The site on this endonuclease VII domain-containing protein from Pseudonocardiaceae poses a mixed chemical problem. Tyrosine rings and a leucine lie among acidic and basic side chains, next to loops with accessible backbone groups, so a binder must cover nonpolar surface while accommodating its polar neighbours.

Target sequence: MSRERYHRTLADQRDRRYRSRYGISSEQVDLLRYEQGYCCAICGRAESDLTQGLVVDHCHITDTVRALLCTTCNAGIGQFQDSPDLLRAAVAYLARADELIATYESERDYE

Starting minibinder, 85 residues: MLYEEFKKLSIKEKIKRVKKLIKLIEKAIKSKNKGTKEQKEELKEITKEFEEEKDDEEKMKYIIRLMSLIYKIFGKKEVEEIDKQ

Computed backbone of the complex, before any changes:
């Protein structure tokens, strides 16, 4: 009796924390884990391979949960201000850096 | 369990697959001494609720809870190896 009540109270506290912080239930978090195949939605690493598991990615502007991510991916998109435009610019930068290296190597051959 | 294939299954096929998986997982827990006491008790409770629920669509919430707990106990790789049995 008291252990069952204690266990249900802890589950209620977890659910209340998710609802308060992110506006979703613990059942909705488990659904996301299931739908994502227990992997980070960006990099695909399994939650069982992650020390911190998966964390909730929450958009503060729309006040919605997008998905569950590893801490690295979550922090990474946050450093780019959750901006697809900034992320696209970073992708283009990385691609251009590779092209510049190839150009430099070709120009070295002139001498 | 190959995750993309499981998601494509009908609810009745999902139920049959989960019943088989539960038996394999219970054997693996015992033989490998996996899971905390609390996790093992929760697994039994959810399994009972899953089996007692008569509405197939309502069983889906128990399936999601069972899968979540199983993946927490074993991890993705080991669950998929057990499911191949």
């Amino acid at each position: 009796m008291s252990r069952e009540r204690y266990h249900r109270t802890l589950a209620d506290q977890r659910d209340r924390r998710y609802r308060s912080r992110y506006g979703i239930s613990s059942e909705q978090v488990d659904l996301l884990r299931y739908e994502q195949g227990y992997c980070c939605a960006i990099c695909g690493r399994a939650e069982s391979d992650l020390t911190q598991g998966l964390v909730v990615d929450h958009c503060h502007i729309t006040d919605t949960v997008r998905a569950l991510l590893c801490t690295t991916c979550n922090a990474g998109i946050g450093q780019f201000q959750d901006s697809p435009d900034l992320l696209r610019a970073a992708v283009a930068y990385l691609a251009r850096a590779d092209e510049l290296i190839a150009t430099y190597e070709s120009e070295r051959d002139y001498e | 369990m190959l995750y993309e294939e499981f998601k494509k299954l009908s609810i009745k096929e999902k139920i049959k697959r989960v019943k088989k998986l539960i038996k394999l997982i219970e054997k693996a827990i015992k033989s490998k001494n996996k899971g905390t006491k609390e996790q093992k008790e929760e697994l039994k409770e959810i399994t009972k609720e899953f089996e007692e629920e008569k509405d197939d669509e309502e069983k889906m919430k128990y399936i999601i809870r069972l899968m979540s707990l199983i993946y927490k106990i074993f991890g993705k790789k080991e669950v998929e190896e057990i499911d191949k049995q």

All structures and binding changes described here are computed predictions, and none has been confirmed by measurement.

In the starting model, binder helix 1 lies against target Tyr34, Glu35 and Gly37. Helix 4 runs across target Asp30, Leu31, Arg33, Tyr34 and Tyr38, and helix 5 reaches target Gly37, Cys39 and Ala46. Each mutant carries script-chosen replacements in the binder and is compared with its parent, the reference, which is the best design so far.

The first mutant changes Gly75 to Leu and Lys76 to Arg. Gly75, in a loop, grazes target Ser48, while Lys76, in helix 5, hydrogen-bonds to the target's Gly37 backbone and rests on Cys39 and Ala46. The predicted outcome for binding is a steep decline. No reliable bound arrangement emerges, so contacts cannot show whether lost loop flexibility or the bulkier cation is responsible.

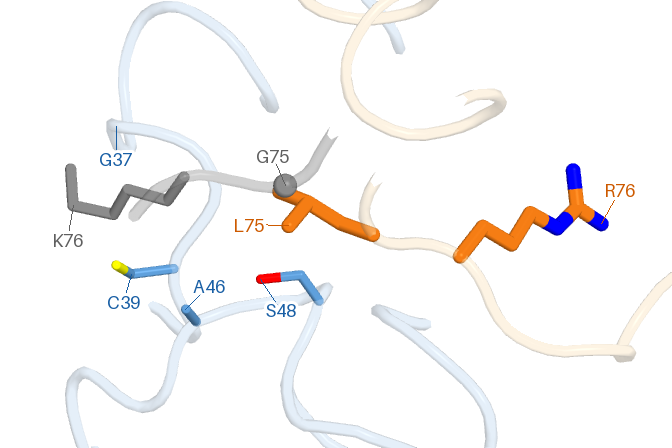
Binder Gly75 to Leu and Lys76 to Arg (old side chains gray, new orange) beside target Gly37, Cys39, Ala46 and Ser48 (blue). Here and below, any dashes link polar atoms that lie close in one sampled model; the text counts only contacts that most of the models share.

Phe6 to Lys in helix 1 and Met60 to Val in helix 4 alter residues that lie against target Tyr34. The pair is predicted to reduce affinity greatly. The binder has no dependable placement, plausibly because a charged chain and a short branched one cover the ring poorly.

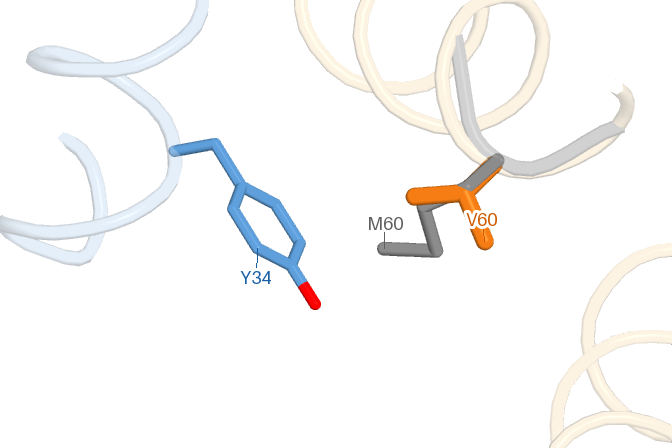
Binder Met60 to Val beside target Tyr34.

Ser68 to Ala alters a helix 4 residue that hydrogen-bonds to target Asp30 and Arg33. In modelled binding, this mutant falls far short of the reference. Its position on the target is uncertain. Alanine lacks only the hydroxyl, which suggests that this group helps anchor the binder at the charged pair.

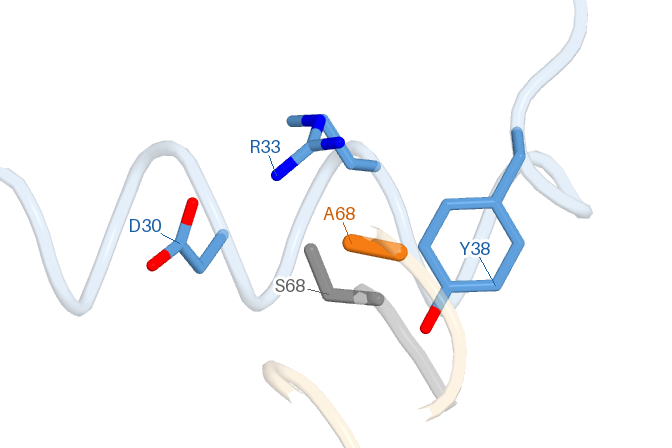
Binder Ser68 to Ala beside target Asp30, Arg33 and Tyr38.

Tyr71 to His changes the helix 4 ring that leans on target Tyr38. Predicted binding is higher, and the mutant becomes the reference. His71 keeps that contact, and binder Tyr3 now reaches Tyr38 too. The smaller polar ring may let both helices settle more closely around the target tyrosine.

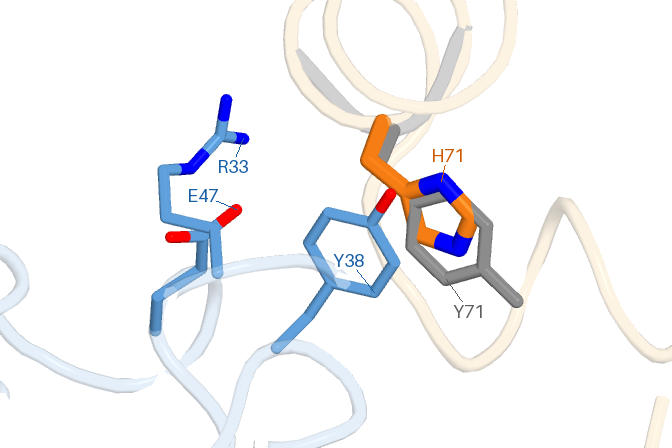
Binder Tyr71 to His beside target Arg33, Tyr38 and Glu47.

Lys7 to Ile is combined with His71 to Phe. In the reference, Lys7 of helix 1 touches target Tyr34 and holds Glu35 through a salt bridge and a hydrogen bond to its backbone; His71 meets target Tyr38. The pair greatly weakens the computed association. No convincing complex forms. Isoleucine cannot supply lysine's polar bonds, although phenylalanine may share the blame.

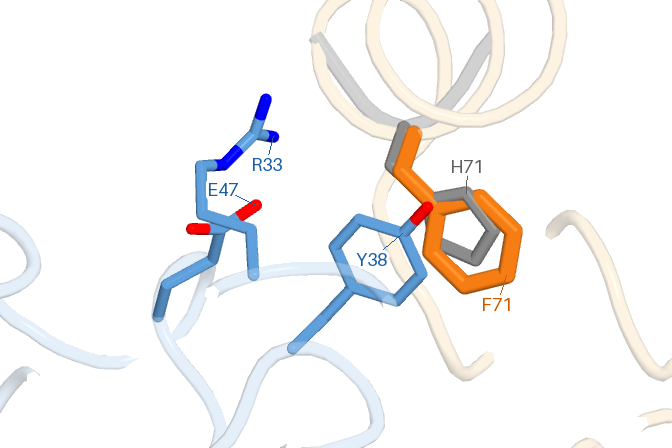
Binder His71 to Phe beside target Arg33, Tyr38 and Glu47.

Thr36 to Ser, at a loop position without lasting target contact, accompanies His71 to Tyr, next to target Tyr38. The combination is predicted to harm binding. Ser36 stays unengaged and Tyr71 still meets Tyr38, but binder Tyr3 loses that ring, and binder Lys7 loses target Tyr34 and the Glu35 backbone. The larger ring at position 71 may therefore disturb helix 1.

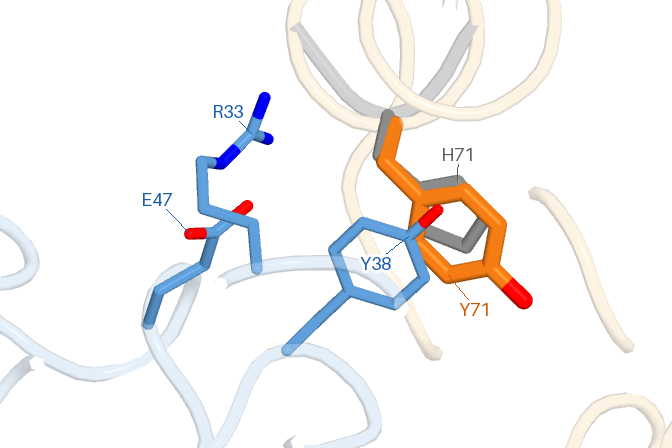
Binder His71 to Tyr beside target Arg33, Tyr38 and Glu47.

Lys14 to Ile changes a helix 2 residue that only brushes target Tyr34. The expected result is a large decline in binding. The model finds no trustworthy placement, and so slight an original contact does not explain the loss.

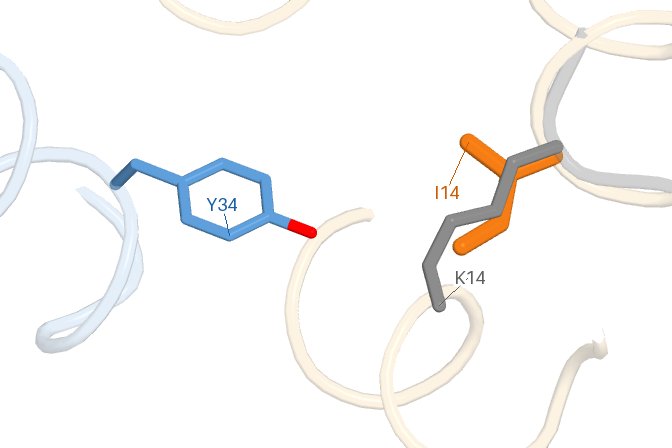
Binder Lys14 to Ile beside target Tyr34.

Lys72 to Phe is paired with Lys76 to Arg. Lys72, in helix 4, lies against the like-charged target Arg33, while Lys76 engages target Gly37, Cys39, Ala46 and Ser48. The pair enhances predicted affinity, and both replacements join His71 in the reference. Phe72 rests against target Arg14 and Arg33, and Arg76 preserves the lysine's contacts. Exchanging charge repulsion for aromatic packing on arginines is a likely reason, although neither replacement is tested alone here.

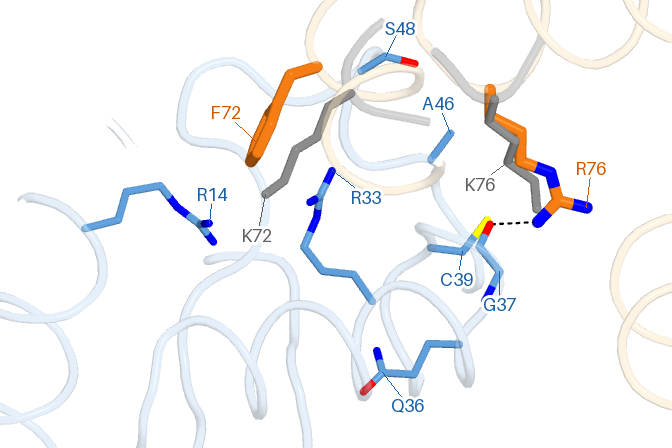
Binder Lys72 to Phe and Lys76 to Arg beside target Arg14, Arg33, Gly37, Cys39, Ala46 and Ser48.

His71 to Asn and Arg76 to Glu alter the contact with target Tyr38 and the hold on target Gly37, Cys39, Ala46 and Ser48. The mutant's computed binding badly underperforms the reference. Asn71 still touches Tyr38, but Glu76 makes only a hydrogen bond to Ser48, and binder Lys7 no longer packs against target Glu35. Glutamate cannot donate a side-chain hydrogen bond to a backbone carbonyl, which probably contributes.

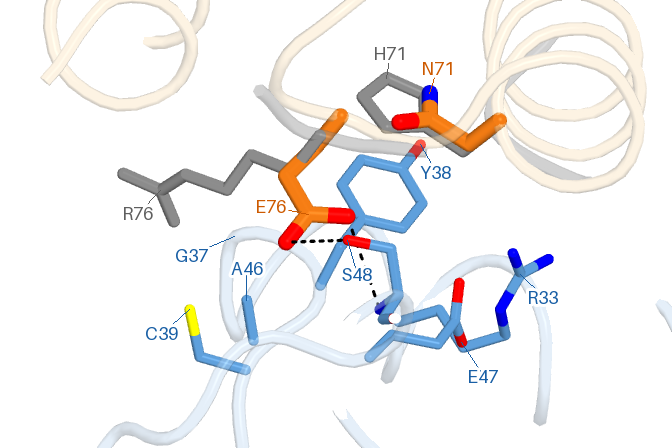
Binder His71 to Asn and Arg76 to Glu beside target Gly37, Tyr38, Cys39, Ala46 and Ser48.

Phe72 to Lys and Arg76 to His replace the ring on target Arg14 and Arg33 and the side chain bonded to the target's Gly37 backbone. Predicted binding is much lower. The bound geometry is unresolved. Lysine may restore the repulsion, and histidine may be too short to reach the loop.

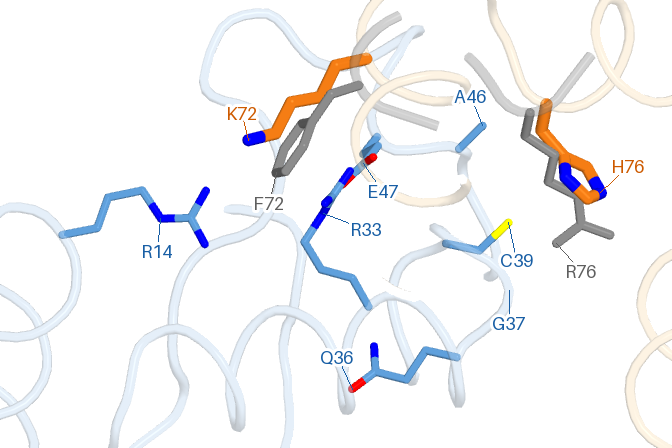
Binder Phe72 to Lys and Arg76 to His beside target Arg14, Arg33, Gly37, Cys39 and Ala46.

His71 to Tyr and Phe72 to Lys return the residues facing target Tyr38, Arg14 and Arg33 to their starting identities. Relative to the reference, this sharply weakens the modelled association, leaving no credible docking. The mutant differs from the starting design only by Arg76, so that arginine appears insufficient without the helix 4 replacements.

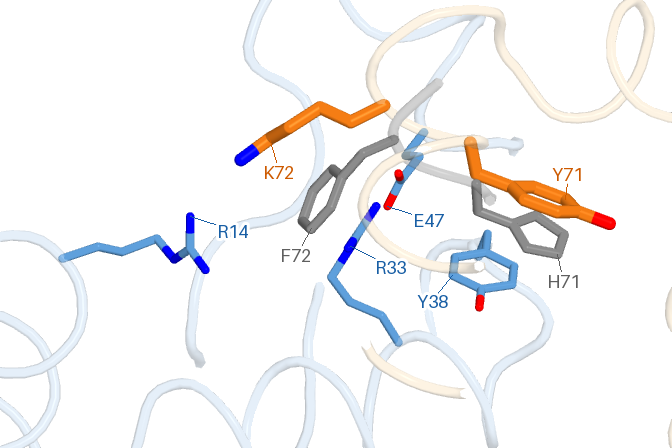
Binder His71 to Tyr and Phe72 to Lys beside target Arg14, Arg33, Tyr38 and Glu47.

Ile70 to Met, at a helix 4 position with no persistent target contact, comes with His71 to Tyr, facing target Tyr38. For predicted binding, the pair is very harmful. Met70 remains unengaged and Tyr71 keeps Tyr38. Binder Tyr3 and Met67 gain contacts with target Tyr34, but Lys7 loses its packing on target Glu35, and Arg76 its backbone bond to target Ser48. Tyrosine may again shift the interface, though an effect of methionine cannot be excluded.

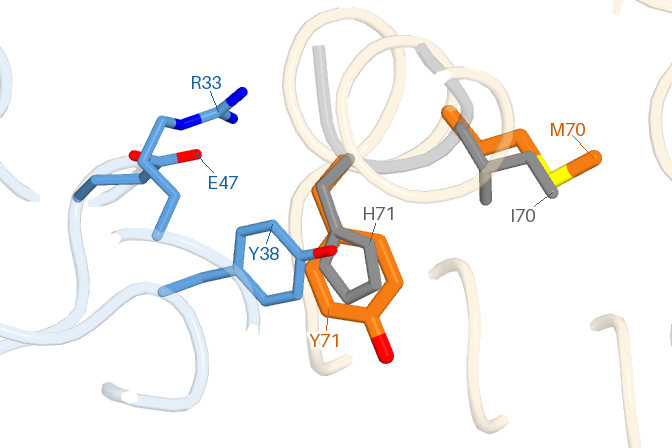
Binder Ile70 to Met and His71 to Tyr, with target Arg33, Tyr38 and Glu47.

Glu42 to His is made together with Ile64 to Val. Glu42, in helix 3, skims target Ala11, and Ile64, in helix 4, sits on target Asp30, Leu31 and Tyr34. The computed outcome is a decline in binding. His42 has no stable contact, while Val64 keeps the same partners, perhaps filling the space between them less completely.

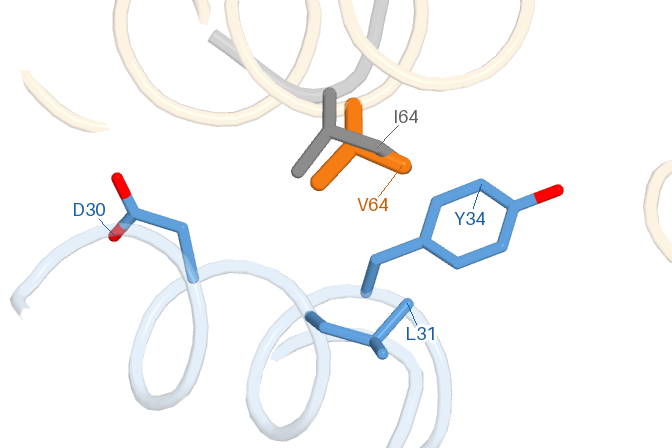
Binder Ile64 to Val beside target Asp30, Leu31 and Tyr34.

Ser68 to Phe puts a ring in place of the hydroxyl bonded to target Asp30 and Arg33. The replacement severely reduces predicted affinity. No well-defined complex results, probably because a large nonpolar group crowds the charged pair and offers it no hydrogen bonds.

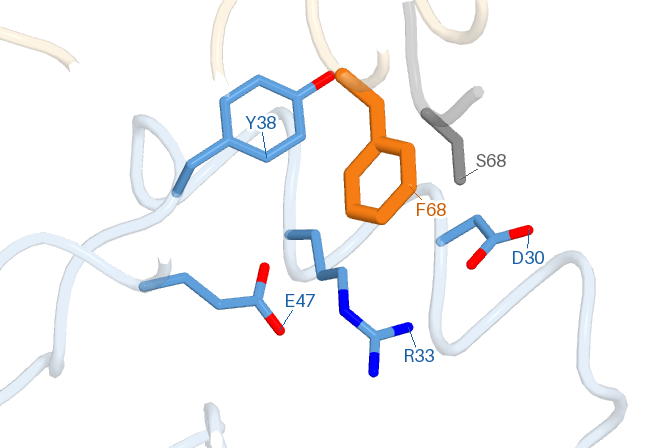
Binder Ser68 to Phe beside target Asp30, Arg33, Tyr38 and Glu47.

Ser68 to His presents a polar ring to the serine's partners, target Asp30 and Arg33. This mutant's expected binding lags far behind the reference. It cannot be placed with confidence, which suggests that hydrogen-bonding ability is not enough without serine's small size and geometry.

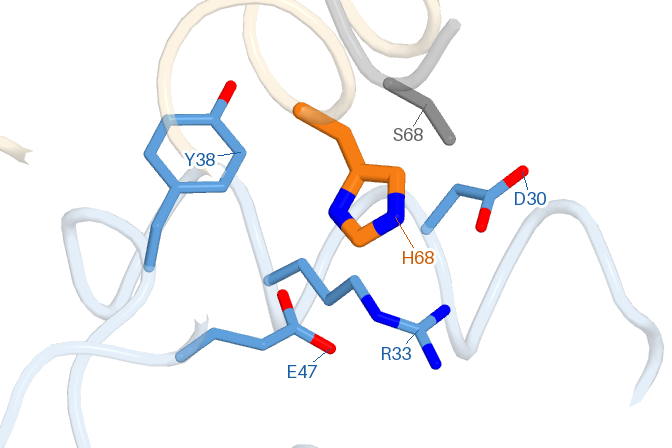
Binder Ser68 to His beside target Asp30, Arg33, Tyr38 and Glu47.

Tyr3 to Trp enlarges the helix 1 ring on target Gly37 and Tyr38, while Ile64 to Val trims the residue on target Asp30, Leu31 and Tyr34. Modelled binding is lower. Trp3 adds packing and a backbone hydrogen bond at Tyr34, but binder Lys7 and Met60 lose that residue, and Val64 loses Asp30. The indole may displace its neighbours, although valine, present in both declining mutants at position 64, could also be responsible.

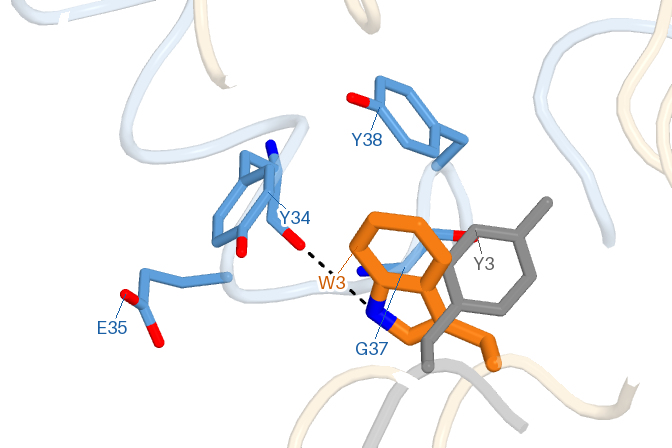
Binder Tyr3 to Trp beside target Tyr34, Glu35, Gly37 and Tyr38.

Ser68 to His and Phe72 to Ser change both residues that meet target Arg33, which also touch target Asp30 and Arg14, respectively. The pair is predicted to weaken the association greatly, and no reliable arrangement is found. His68 alone already causes a large loss, so little can be inferred about Ser72.

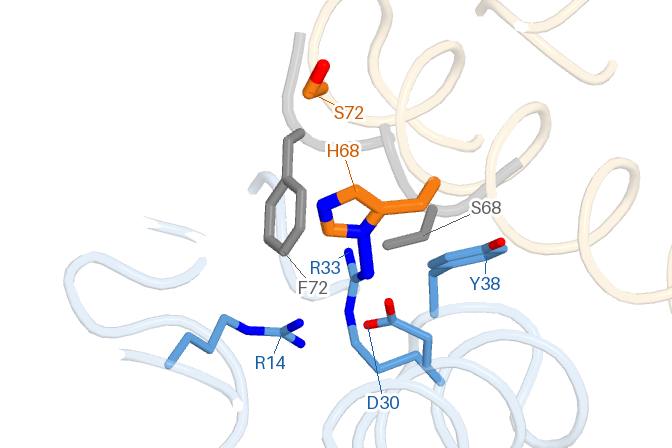
Binder Ser68 to His and Phe72 to Ser beside target Arg14, Asp30, Arg33 and Tyr38.

Met60 to Leu exchanges a hydrophobic neighbour of target Tyr34 for a branched one. For predicted binding, the replacement is essentially inconsequential, and the reference keeps methionine. Leu60 makes no lasting target contact, suggesting that direct packing from this position contributes little.

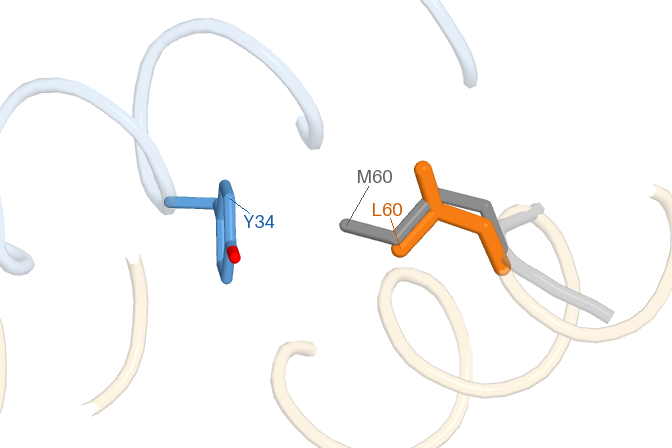
Binder Met60 to Leu beside target Tyr34.

Phe6 to Lys and Arg76 to Glu replace the ring on target Tyr34 and the cation at target Gly37, Cys39, Ala46 and Ser48. The predicted outcome is a steep fall in binding, with no settled position for the binder. Each replacement has appeared in another strongly disfavored pair, and lost ring packing and a lost hydrogen-bond donor may both contribute.

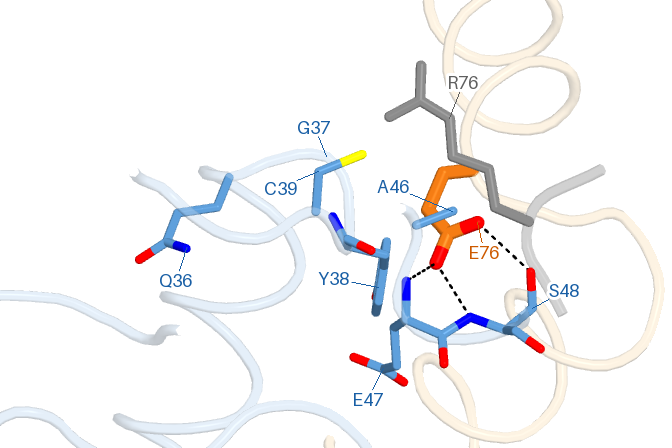
Binder Arg76 to Glu beside target Gly37, Cys39, Ala46, Glu47 and Ser48.

The best design overall carries Tyr71 to His, Lys72 to Phe and Lys76 to Arg. It is predicted to bind far better than the starting design, and its interface is modelled with moderate confidence.

Final sequence: MLYEEFKKLSIKEKIKRVKKLIKLIEKAIKSKNKGTKEQKEELKEITKEFEEEKDDEEKMKYIIRLMSLIHFIFGRKEVEEIDKQ

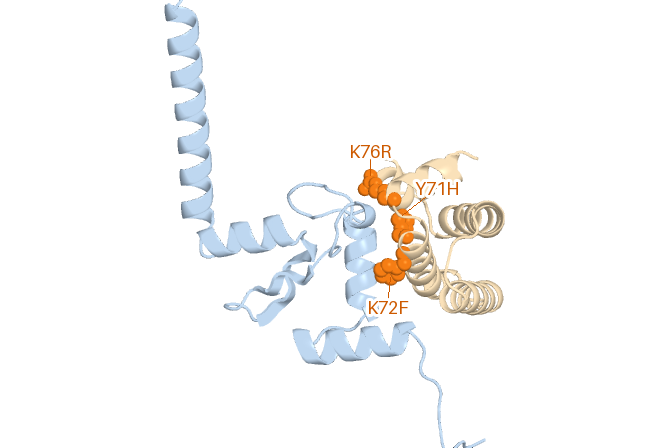
The final complex, with the target pale blue, the binder pale orange and the side chains that differ from the start as orange spheres.

The predictions favor a binder that surrounds target Tyr34 and Tyr38 while matching the nearby charges. The clearest requirement is a small hydroxyl at binder position 68, facing target Asp30 and Arg33: alanine, phenylalanine and histidine each fare far worse than serine. At position 71, histidine is preferred to tyrosine against target Tyr38. Binder Lys14 is better kept than changed to isoleucine, for reasons the contacts do not reveal, whereas position 60 accepts methionine or leucine.

The remaining preferences rest on paired replacements and are less certain. The models favor an aromatic ring at binder position 72 against target Arg14 and Arg33, and a long, positively charged donor at 76 for the target's Gly37 backbone. They also favor keeping binder Phe6 and Ile64 on target Tyr34, Tyr3 on target Gly37 and Tyr38, and Lys7 paired with target Glu35. They argue against bulk at 68, positive charge at 6 or 72, an acid at 76 and a shorter side chain at 64, and against gaining new contacts at the expense of established ones.